A binder to this site has to solve two chemical problems at once. It must cover hydrophobic side chains spread over strands and a helix, and it must offer partners to the backbone groups and charged residues among them, which lose their water on being buried. The target is a DUF1902 domain-containing protein from Candidatus Zambryskibacteria, and the binder is an antibody Fv. Nothing here is measured: every structure and outcome comes from a computational prediction.

Target sequence: MKNIIHFSVSKEGKFYIASAINFAIITQARTLDDLAKNIQEAVEVHFHGENIKELGFSPKPSILANIELPAHV

Starting binder: VH: EVQLVESGGSVVQPGRALRLSCAASGITISKGATYWVRQAPGKGLEWLGYIVGEEDDIYYADSVKGRFTISRDNSKNTLYLQMNSLRIEDTAVYYCAKNKYDAPILTLDKAVWGQGTTVTVSS VL: QSVLTQPRSVSGSPGQSVTISCTGTSSVIGDHNYVSWYQQHPGKAPKFMIYDVSRRASGVPDRFSGSKSGNTASLIISGLQAEDEADYYCSSWVSPTSYVFGGGTQLTVL

The two are predicted to dock like this:
């Protein structure tokens, strides 16, 4: 049973883009605060009316986002 | 119920311009992502680009970048595709598609599609 | 031409099963579960059928299923019916900001 939906987050120009690893869920925002909101909404919309348990997940999985930030050294 | 209705397709000569409209009802076009997709006669589907978010972040396919412009008028709940410098290979049925929720998801999965509007570019 | 390669046509008899393939790269198919499948009858808009490689959209019969192995995704249609005669497209993301369809497969039900 999986309790976590994994996202990879990167910055492309002025946008943060989040892509789920196991699902076709892709969202973006200009700030990390808005991205966190957009990720939660995108997951909710993606699975609306679906039984995520059939995919081996718990009914209310948490979200883990790995954020790739540029280092300007 | 969410509905999208495309209009503005016509027969035009190469080099001319044409603006297509996609009028939405049952959902607010100013939120989430909305797409243009086309299909040439006897050919497959081609994604053209999308507009997303409140700040109108726009992405184009390479095939139309620089010639086509996506925009929207939130007061009319309408998406537009401005097509300039039309070529014979732009002849297609043009569809708009939108996720029926206001979420800013970027995939076409679970999108509502319009019926299409036909553009014919011929001399 | 297309980043996603599909056979041009496949055929089957009523009641049989057919498989439609969609081949790409590891970055487009193999490493992610982004593949979706669309059905299109002549003169109609595409209908969303399968997402996340294997998830059926609401209202899609369970005789439609999806899978992948390596860099090839497959749409399997069992118990073929005359109404399944249509064009079928796979799709995926090339990058987070670039979406692509396969070239399409014409299914004929004999």
């Amino acid at each position: 049973m999986k309790n976590i939906i994994h996202f990879s987050v990167s910055k492309e120009g002025k946008f943060y883009i989040a892509s789920a690893i196991n699902f076709a869920i892709i969202t973006q925002a200009r700030t990390l605060d808005d991205l966190a909101k957009n990720i939660q909404e995108a997951v909710e919309v993606h699975f609306h009316g679906e039984n995520i348990k059939e995919l081996g997940f718990s009914p209310k999985p948490s979200i883990l986002a790995n954020i790739e930030l540029p280092a300007h050294v | 119920e969410v509905q999208l209705v495309e209009s503005g397709g016509s027969v035009v000569q190469p080099g001319r311009a044409l603006r297509l409209s996609c009028a939405a009802s049952g959902i607010t076009i100013s939120k989430g992502a909305t797409y243009w997709v086309r299909q040439a006669p006897g050919k497959g589907l081609e994604w053209l680009g999308y507009i997303v978010g409140e700040e109108d972040d726009i992405y184009y396919a390479d095939s139309v970048k620089g010639r086509f412009t996506i925009s929207r008028d939130n007061s009319k709940n309408t998406l537009y595709l401005q097509m300039n410098s039309l070529r014979i290979e732009d002849t297609a049925v043009y569809y708009c598609a939108k996720n029926k929720y206001d979420a800013p998801i970027l995939t076409l999965d679970k999108a509502v599609w319009g019926q299409g509007t036909t553009v014919t570019v011929s001399s | 031409q297309s980043v996603l390669t599909q056979p041009r046509s496949v055929s089957g008899s009523p009641g049989q099963s057919v498989t439609i393939s969609c081949t790409g790269t590891s970055s487009v198919i193999g490493d992610h579960n982004y593949v979706s499948w669309y059905q299109q009858h002549p003169g109609k808009a595409p209908k969303f059928m399968i997402y996340d490689v294997s998830r059926r959209a609401s209202g899609v019969p369970d005789r439609f299923s999806g899978s992948k192995s390596g860099n090839t995704a497959s749409l399997i249609i069992s118990g073929l019916q005359a109404e399944d005669e249509a064009d079928y497209y796979c799709s995926s993301w090339v990058s987070p900001t670039s979406y692509v369809f396969g070239g399409g497969t014409q299914l004929t039900v004999l």

Numbering runs sequentially along each chain. Binder residues are marked HC (heavy chain) or LC (light chain), and unmarked residues belong to the target. Each design is made from, and compared with, the best so far, called the reference.

We begin with phenylalanine in place of HC Tyr59, which grazes Phe15 and Gln28, and valine in place of HC Ala103, which rests on helix residues Glu41 and Val45. Consider the pair together: it tends to improve predicted binding. The phenylalanine settles against Phe15 and the valine against Val45. Both are sensible hydrophobic pairings, though neither can claim the gain alone. This becomes the reference.

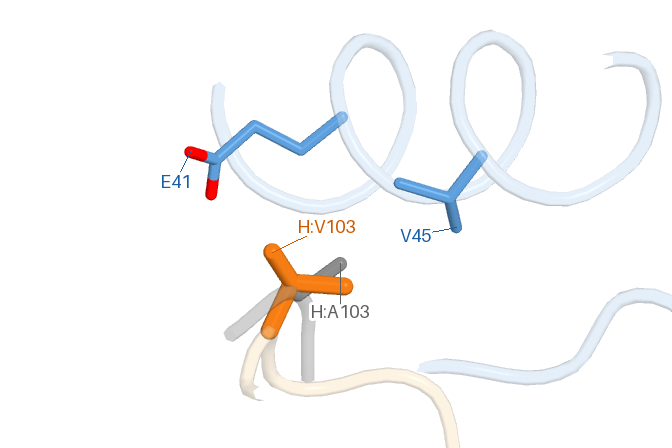
Valine in place of HC Ala103 near Glu41 and Val45, with the old side chain gray, the new one orange and target residues blue. In every panel, a dashed line is a polar contact in that particular model; the text counts only contacts that most of the models share.

Next come leucine in place of HC Val52, leucine in place of HC Asp57 and isoleucine in place of HC Leu106. HC Val52 touches Gln28, while HC Asp57 touches Phe15, hydrogen-bonds to Gln28 and forms a salt bridge with Arg30. HC Leu106, in CDR-H3, lies along the strand from Ile26 to Gln28. In the model, this variant looks like neither a better nor a worse binder, so the reference stays. Both leucines contact Gln28, and HC Leu57 also covers Phe15, perhaps offsetting the lost polar bonds. The isoleucine retains a backbone hydrogen bond with Ile26 but touches only that residue.

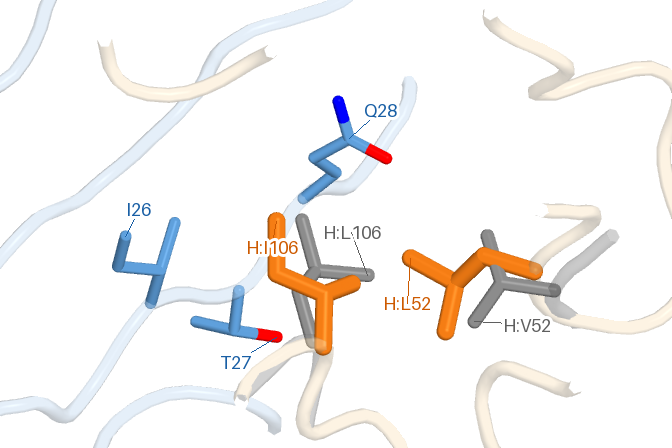
Isoleucine in place of HC Leu106 and leucine in place of HC Val52, beside Ile26, Thr27 and Gln28.

Now take glycine in place of HC Tyr101, which lies against Val45 and His48, and phenylalanine in place of the strand-hugging HC Leu106. Introduce these and what you get is a predicted decline in binding. The phenylalanine preserves the strand contacts, but glycine hardly reaches Val45, and HC Val52 and HC Asp57 lose contacts with Gln28. Uncovering the helix is one likely cost.

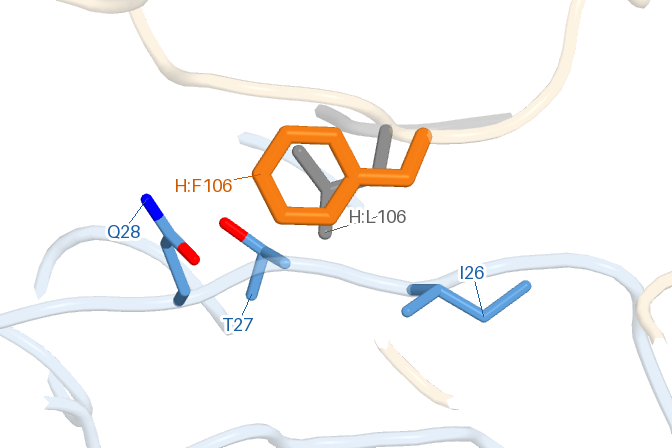
Phenylalanine in place of HC Leu106, beside Ile26, Thr27 and Gln28.

The next design has tyrosine in place of HC Glu55, a salt-bridge partner of Arg30, and valine in place of HC Phe59, which sits on Phe15. It adds tryptophan in place of LC Tyr34, which touches Phe23 and Ala24 and bonds to the Ala20 backbone. With these edits, the binder is expected to bind more tightly. The tryptophan rests on Ser19 and Ala24 and bonds to the backbones of Ala20 and Phe23, while LC Asn33 gains a backbone bond with Ile21. The tyrosine lies against Arg30, and the valine largely leaves Phe15. A closer fit to the target's loop may outweigh the lost contacts. All three edits join the reference.

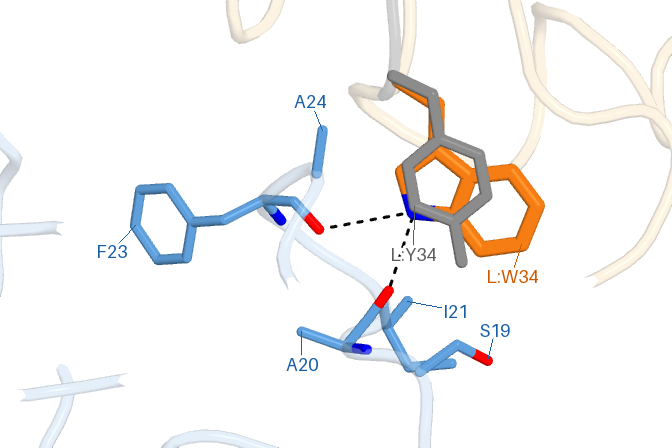
Tryptophan in place of LC Tyr34, with Ser19, Ala20, Ile21, Phe23 and Ala24.

Consider phenylalanine in place of HC Tyr101, on Val45, with threonine in place of LC Asn33, which bonds to the backbones of Ile21 and Asn22. The pair tends to leave predicted binding alone and is not kept. The ring still covers Val45, and threonine bonds to the backbones of Asn22 and Phe23, so each replacement seems to do much the same job.

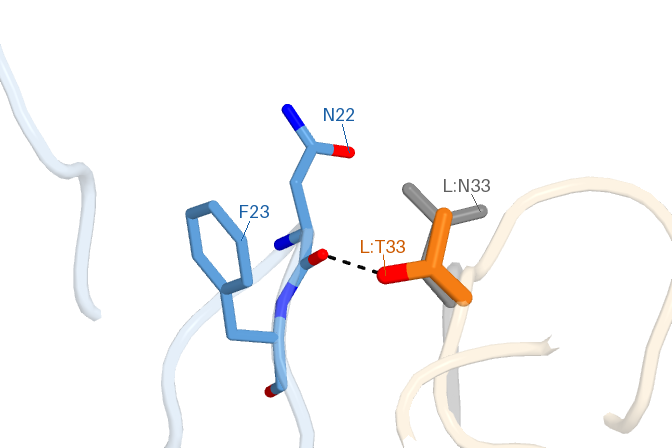
Threonine in place of LC Asn33, near Asn22 and Phe23.

In CDR-H2 we try phenylalanine in place of HC Val52 (on Gln28), proline in place of HC Tyr55 (on Arg30) and methionine in place of HC Asp57 (on Phe15, Gln28 and Arg30). The modelled variant looks about as good as the reference, which stays. Phenylalanine spans Thr27 and Gln28, proline still meets Arg30, and methionine covers Phe15, Ile17 and Gln28. Again, hydrophobic contact may compensate for the salt bridge.

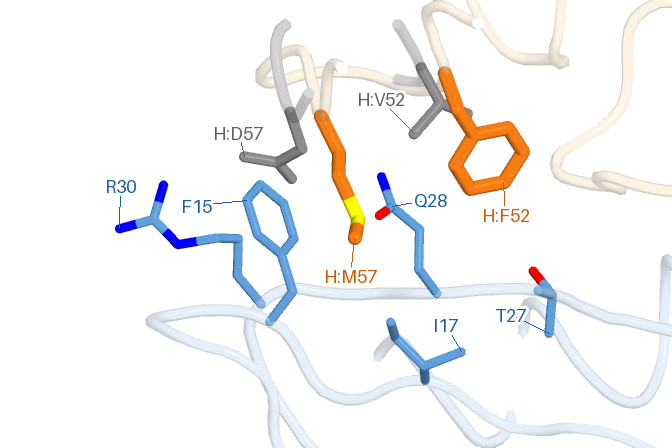
Methionine in place of HC Asp57 and phenylalanine in place of HC Val52, with Phe15, Ile17, Thr27, Gln28 and Arg30.

Glycine in place of HC Asp57, the Arg30 partner, comes with glutamate in place of LC Asp52, which touches Phe23 and hydrogen-bonds to His46 and the Ala24 backbone. Introduce both and predicted binding declines. Glycine offers almost nothing for the lost contacts. Glutamate keeps the aspartate's bonds, but its extra length may disturb its neighbours, since LC Tyr51 and LC Arg55 lose contacts with His46.

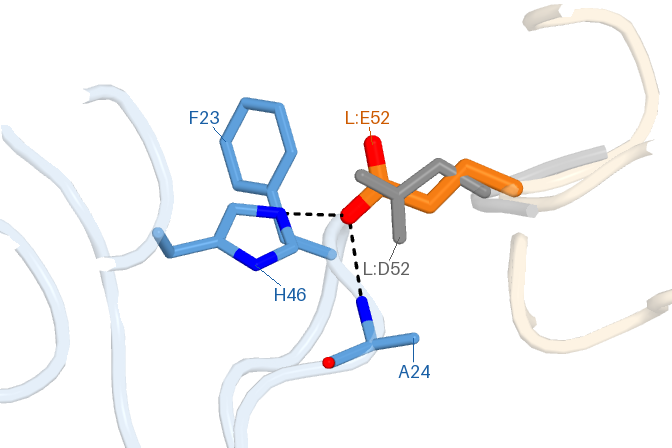
Glutamate in place of LC Asp52, with Phe23, Ala24 and His46.

At the same sites, take tyrosine in place of HC Asp57 and tyrosine in place of LC Asp52. With these, the binder is expected to bind far less tightly. Its whole placement shifts: HC Tyr57 lands on Ile17 and Ile26, LC Tyr52 leaves Phe23 and Ala24 for His46, Glu50 and Leu55, and CDR-H3 loses strand contacts. At least one ring is probably too bulky for the original arrangement.

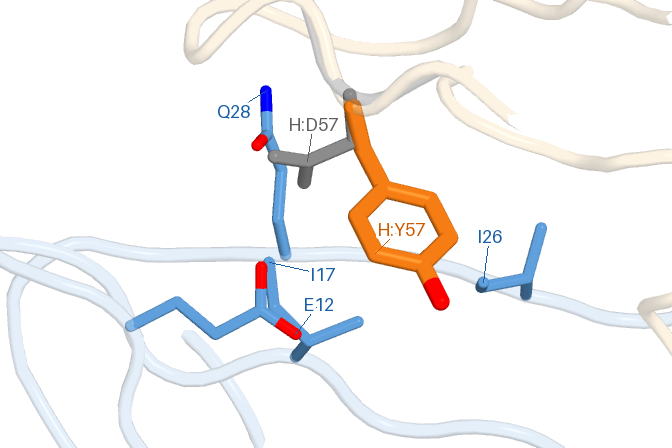
Tyrosine in place of HC Asp57, with the old binder laid onto the new pose, near Glu12, Ile17, Ile26 and Gln28.

Consider valine in place of HC Pro104, which touches Asn38 and bonds through its backbone to Thr27, with phenylalanine in place of LC Thr97, which touches Glu12. Together they tend to improve predicted binding. Valine keeps the proline's contacts, while phenylalanine extends over Phe15 and Ile17, plausibly burying a hydrophobic patch. Elsewhere, HC Tyr101 now hydrogen-bonds to His48, and HC Tyr50 takes over the Gln28 bond from HC Asp57. This becomes the reference.

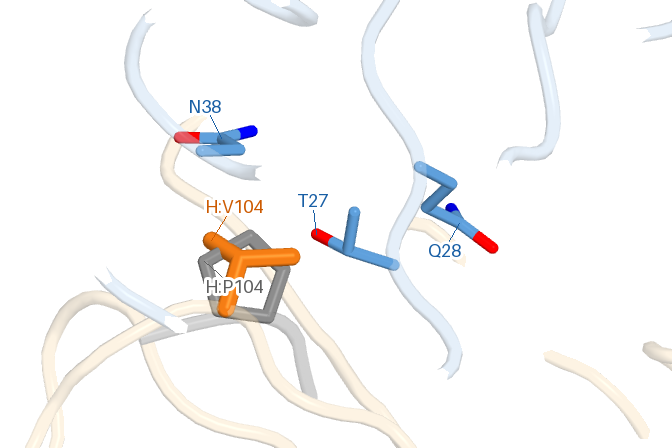
Valine in place of HC Pro104, with Thr27, Gln28 and Asn38.

Next are tyrosine in place of HC Val52, on Gln28, and tyrosine in place of HC Val103, on Glu41 and Val45. This variant looks like a much worse binder in the prediction. HC Tyr52 adds hydrogen bonds to Asn38 and the Gln28 backbone, but HC Tyr103 loses Val45 and only brushes Glu41. Since a ring at HC 52 was tolerated earlier, suspicion falls on crowding at HC 103.

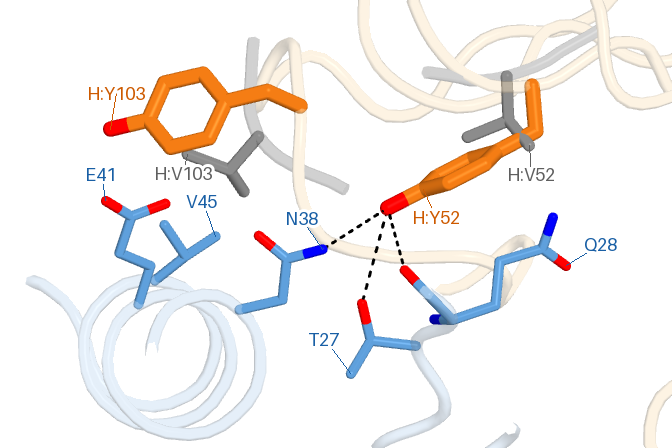
Tyrosines in place of HC Val52 and HC Val103, with Thr27, Gln28, Asn38, Glu41 and Val45.

Now come alanine in place of HC Tyr101 (on Val45 and His48), arginine in place of LC Asp52 (between Ala24 and His46) and lysine in place of LC Arg55, which pairs with Glu50 and touches Leu55. Introduce these and what you get is a steep predicted decline. Alanine gives up His48, and lysine finds no lasting partner. The new arginine abandons Phe23 and Ala24 and pairs with Glu50, while HC Lys110 loses its bonds to Glu50 and His46. The added positive charge may compete with existing partners.

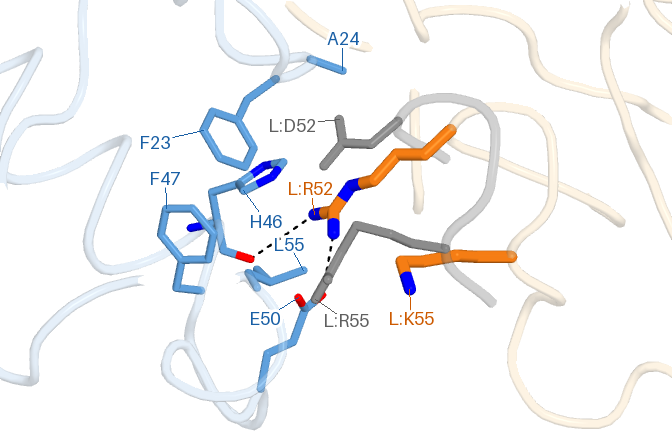
Arginine in place of LC Asp52 and lysine in place of LC Arg55, with Phe23, Ala24, His46, Phe47, Glu50 and Leu55.

Take glutamine in place of HC Leu106 on the strand, leucine in place of the backbone-bonded LC Trp34, and threonine in place of LC Tyr51, which touches His46 and bonds to Glu50. With these, the binder is expected to bind less tightly. Glutamine adds hydrogen bonds along the strand, but leucine makes only packing contacts and threonine scarcely reaches the target. Losing the aromatic residues' polar bonds probably contributes.

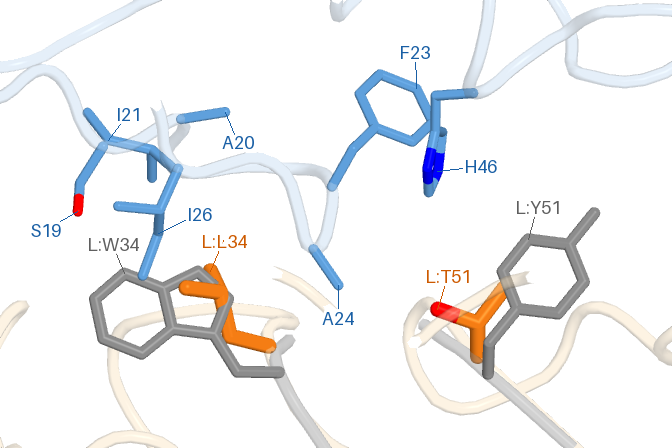
Leucine in place of LC Trp34 and threonine in place of LC Tyr51, with Ser19 to Ile21, Phe23, Ala24, Ile26 and His46.

Consider histidine in place of HC Tyr101, on Val45 and His48, with tyrosine in place of LC Phe97, on Glu12, Phe15 and Ile17. These tend to worsen predicted binding. Histidine loses His48 and tyrosine loses Phe15, suggesting that even similar rings fit these spots differently.

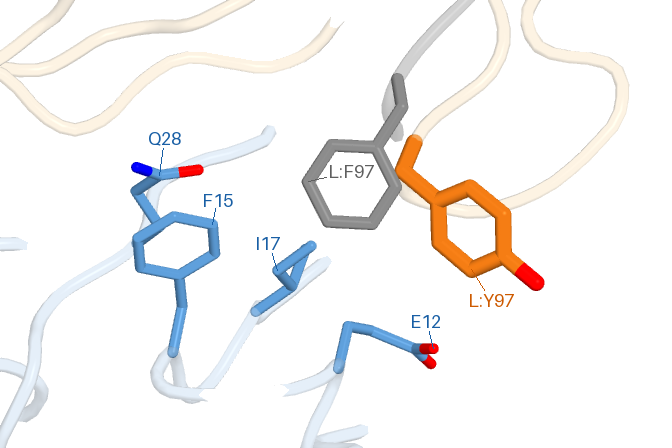
Tyrosine in place of LC Phe97, with Glu12, Phe15, Ile17 and Gln28.

Isoleucine in place of HC Thr107, which touches Ala24 and Ile26, is paired with lysine in place of LC Asp52. Both old residues hydrogen-bond to the Ala24 backbone. The modelled variant looks like a far worse binder. Isoleucine adds contact with Ile25, and lysine turns toward Ile21 and Asn22, away from His46. Neither bonds to Ala24, which may leave its backbone buried without a partner.

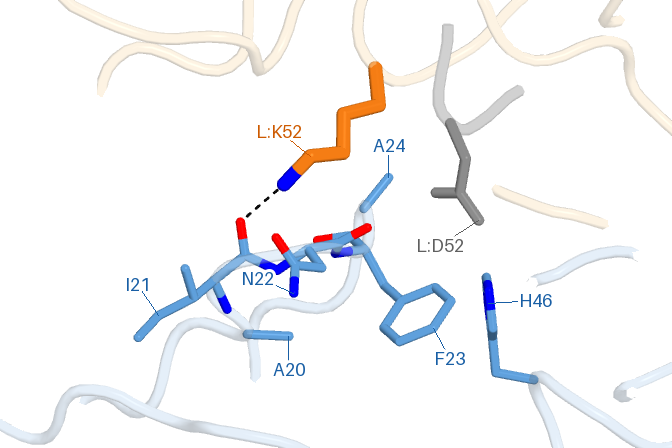
Lysine in place of LC Asp52, with Ala20 to Ala24 and His46.

Then come tryptophan in place of HC Tyr101, bonded to His48, and glycine in place of HC Val104, on Asn38. Introduce them and predicted binding declines. Tryptophan covers Val45 and His48 without the hydrogen bond, and glycine keeps the Thr27 bond but loses Asn38. Glycine may also make the loop more flexible.

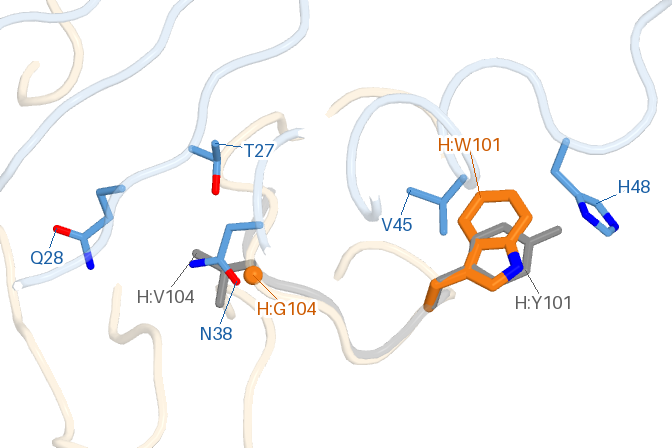
Glycine in place of HC Val104 and tryptophan in place of HC Tyr101, with Thr27, Gln28, Asn38, Val45 and His48.

Another design has isoleucine in place of HC Tyr50, bonded to Gln28, glutamate in place of HC Asp109, which skims Ala24 and His46, and proline in place of LC Asp31, which skims Ile21. With these, the binder is expected to bind much less tightly. Isoleucine makes no stable contact, the other two remain marginal, and HC Tyr101 loses His48. These changes do not readily explain so large a drop.

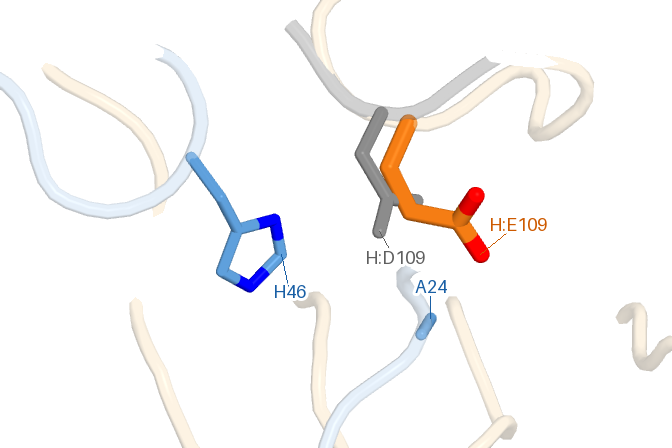
Glutamate in place of HC Asp109, near Ala24 and His46.

Consider glycine in place of HC Tyr101, on Val45 and His48, with asparagine in place of HC Thr107, on Ala24 and Ile26. The pair tends to worsen predicted binding sharply. Glycine loses the target altogether, and asparagine keeps the Ala24 bond without the packing. The hydrogen bond apparently cannot make up for so much lost surface.

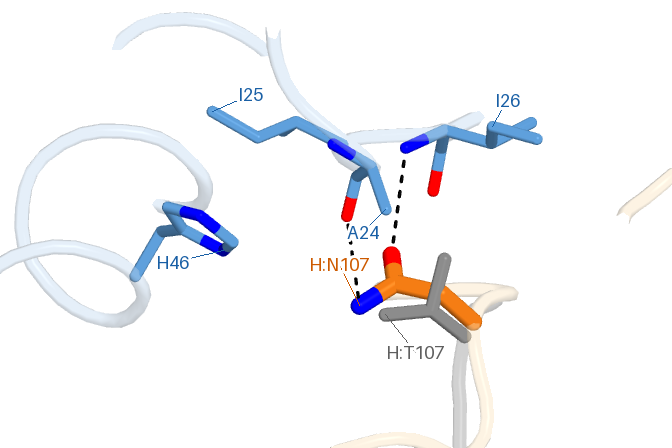
Asparagine in place of HC Thr107, with Ala24, Ile25, Ile26 and His46.

Take asparagine in place of HC Tyr50, bonded to Gln28, and lysine in place of LC Arg55, paired with Glu50. The variant looks like a worse binder in the model. Asparagine falls short of the target, although HC Asp57 picks up Gln28, and lysine touches Leu55 without forming the salt bridge. Both may simply lack the reach.

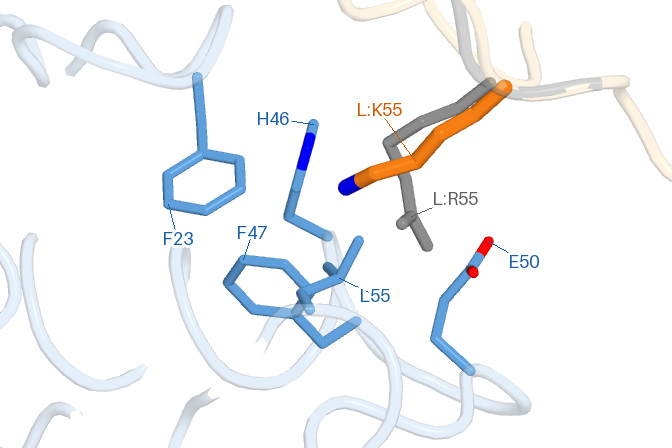
Lysine in place of LC Arg55, with Phe23, His46, Phe47, Glu50 and Leu55.

The best design overall is the reference reached with HC Val104 and LC Phe97, which also carries HC Tyr55, HC Val59, HC Val103 and LC Trp34. It is predicted to bind far better than the start, with moderate confidence in the modelled interface.

Final binder: VH: EVQLVESGGSVVQPGRALRLSCAASGITISKGATYWVRQAPGKGLEWLGYIVGEYDDIVYADSVKGRFTISRDNSKNTLYLQMNSLRIEDTAVYYCAKNKYDVVILTLDKAVWGQGTTVTVSS VL: QSVLTQPRSVSGSPGQSVTISCTGTSSVIGDHNWVSWYQQHPGKAPKFMIYDVSRRASGVPDRFSGSKSGNTASLIISGLQAEDEADYYCSSWVSPFSYVFGGGTQLTVL

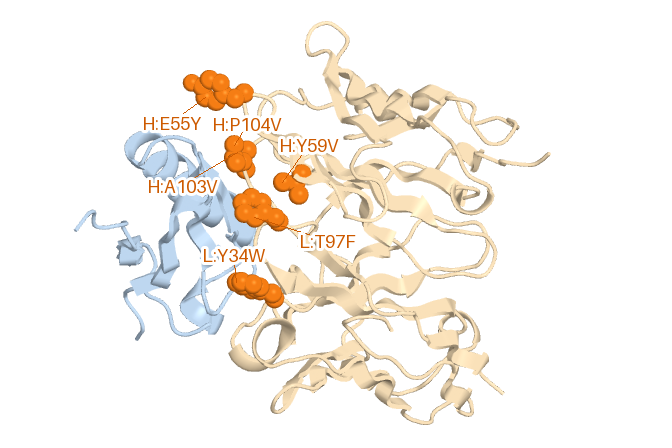
The final complex, with the target pale blue, the binder pale orange and side chains that differ from the start as orange spheres.

Because the edits came in groups, preferences at single positions remain inferences. The predictions favor a CDR-H3 that lies along Ile26 to Gln28, with a hydrophobic residue at HC 106 and threonine at HC 107 to both pack and bond at Ala24. Against the helix they favor compact side chains at HC 103 and 104, with tyrosine, or perhaps phenylalanine, at HC 101. On the light chain they favor tryptophan at LC 34 for the backbone around Ala20 and Phe23, phenylalanine at LC 97 over Phe15 and Ile17, and a short acid at LC 52 bridging Ala24 and His46. Long polar side chains suit the other contacts: tyrosine at HC 50 for Gln28, and tyrosine at LC 51 and arginine at LC 55 for Glu50. Salt bridges to Arg30 appear replaceable by packing. The things to avoid are bulk or positive charge at LC 52, a large ring at HC 103, and trimming HC 101 to a side chain that leaves the helix uncovered.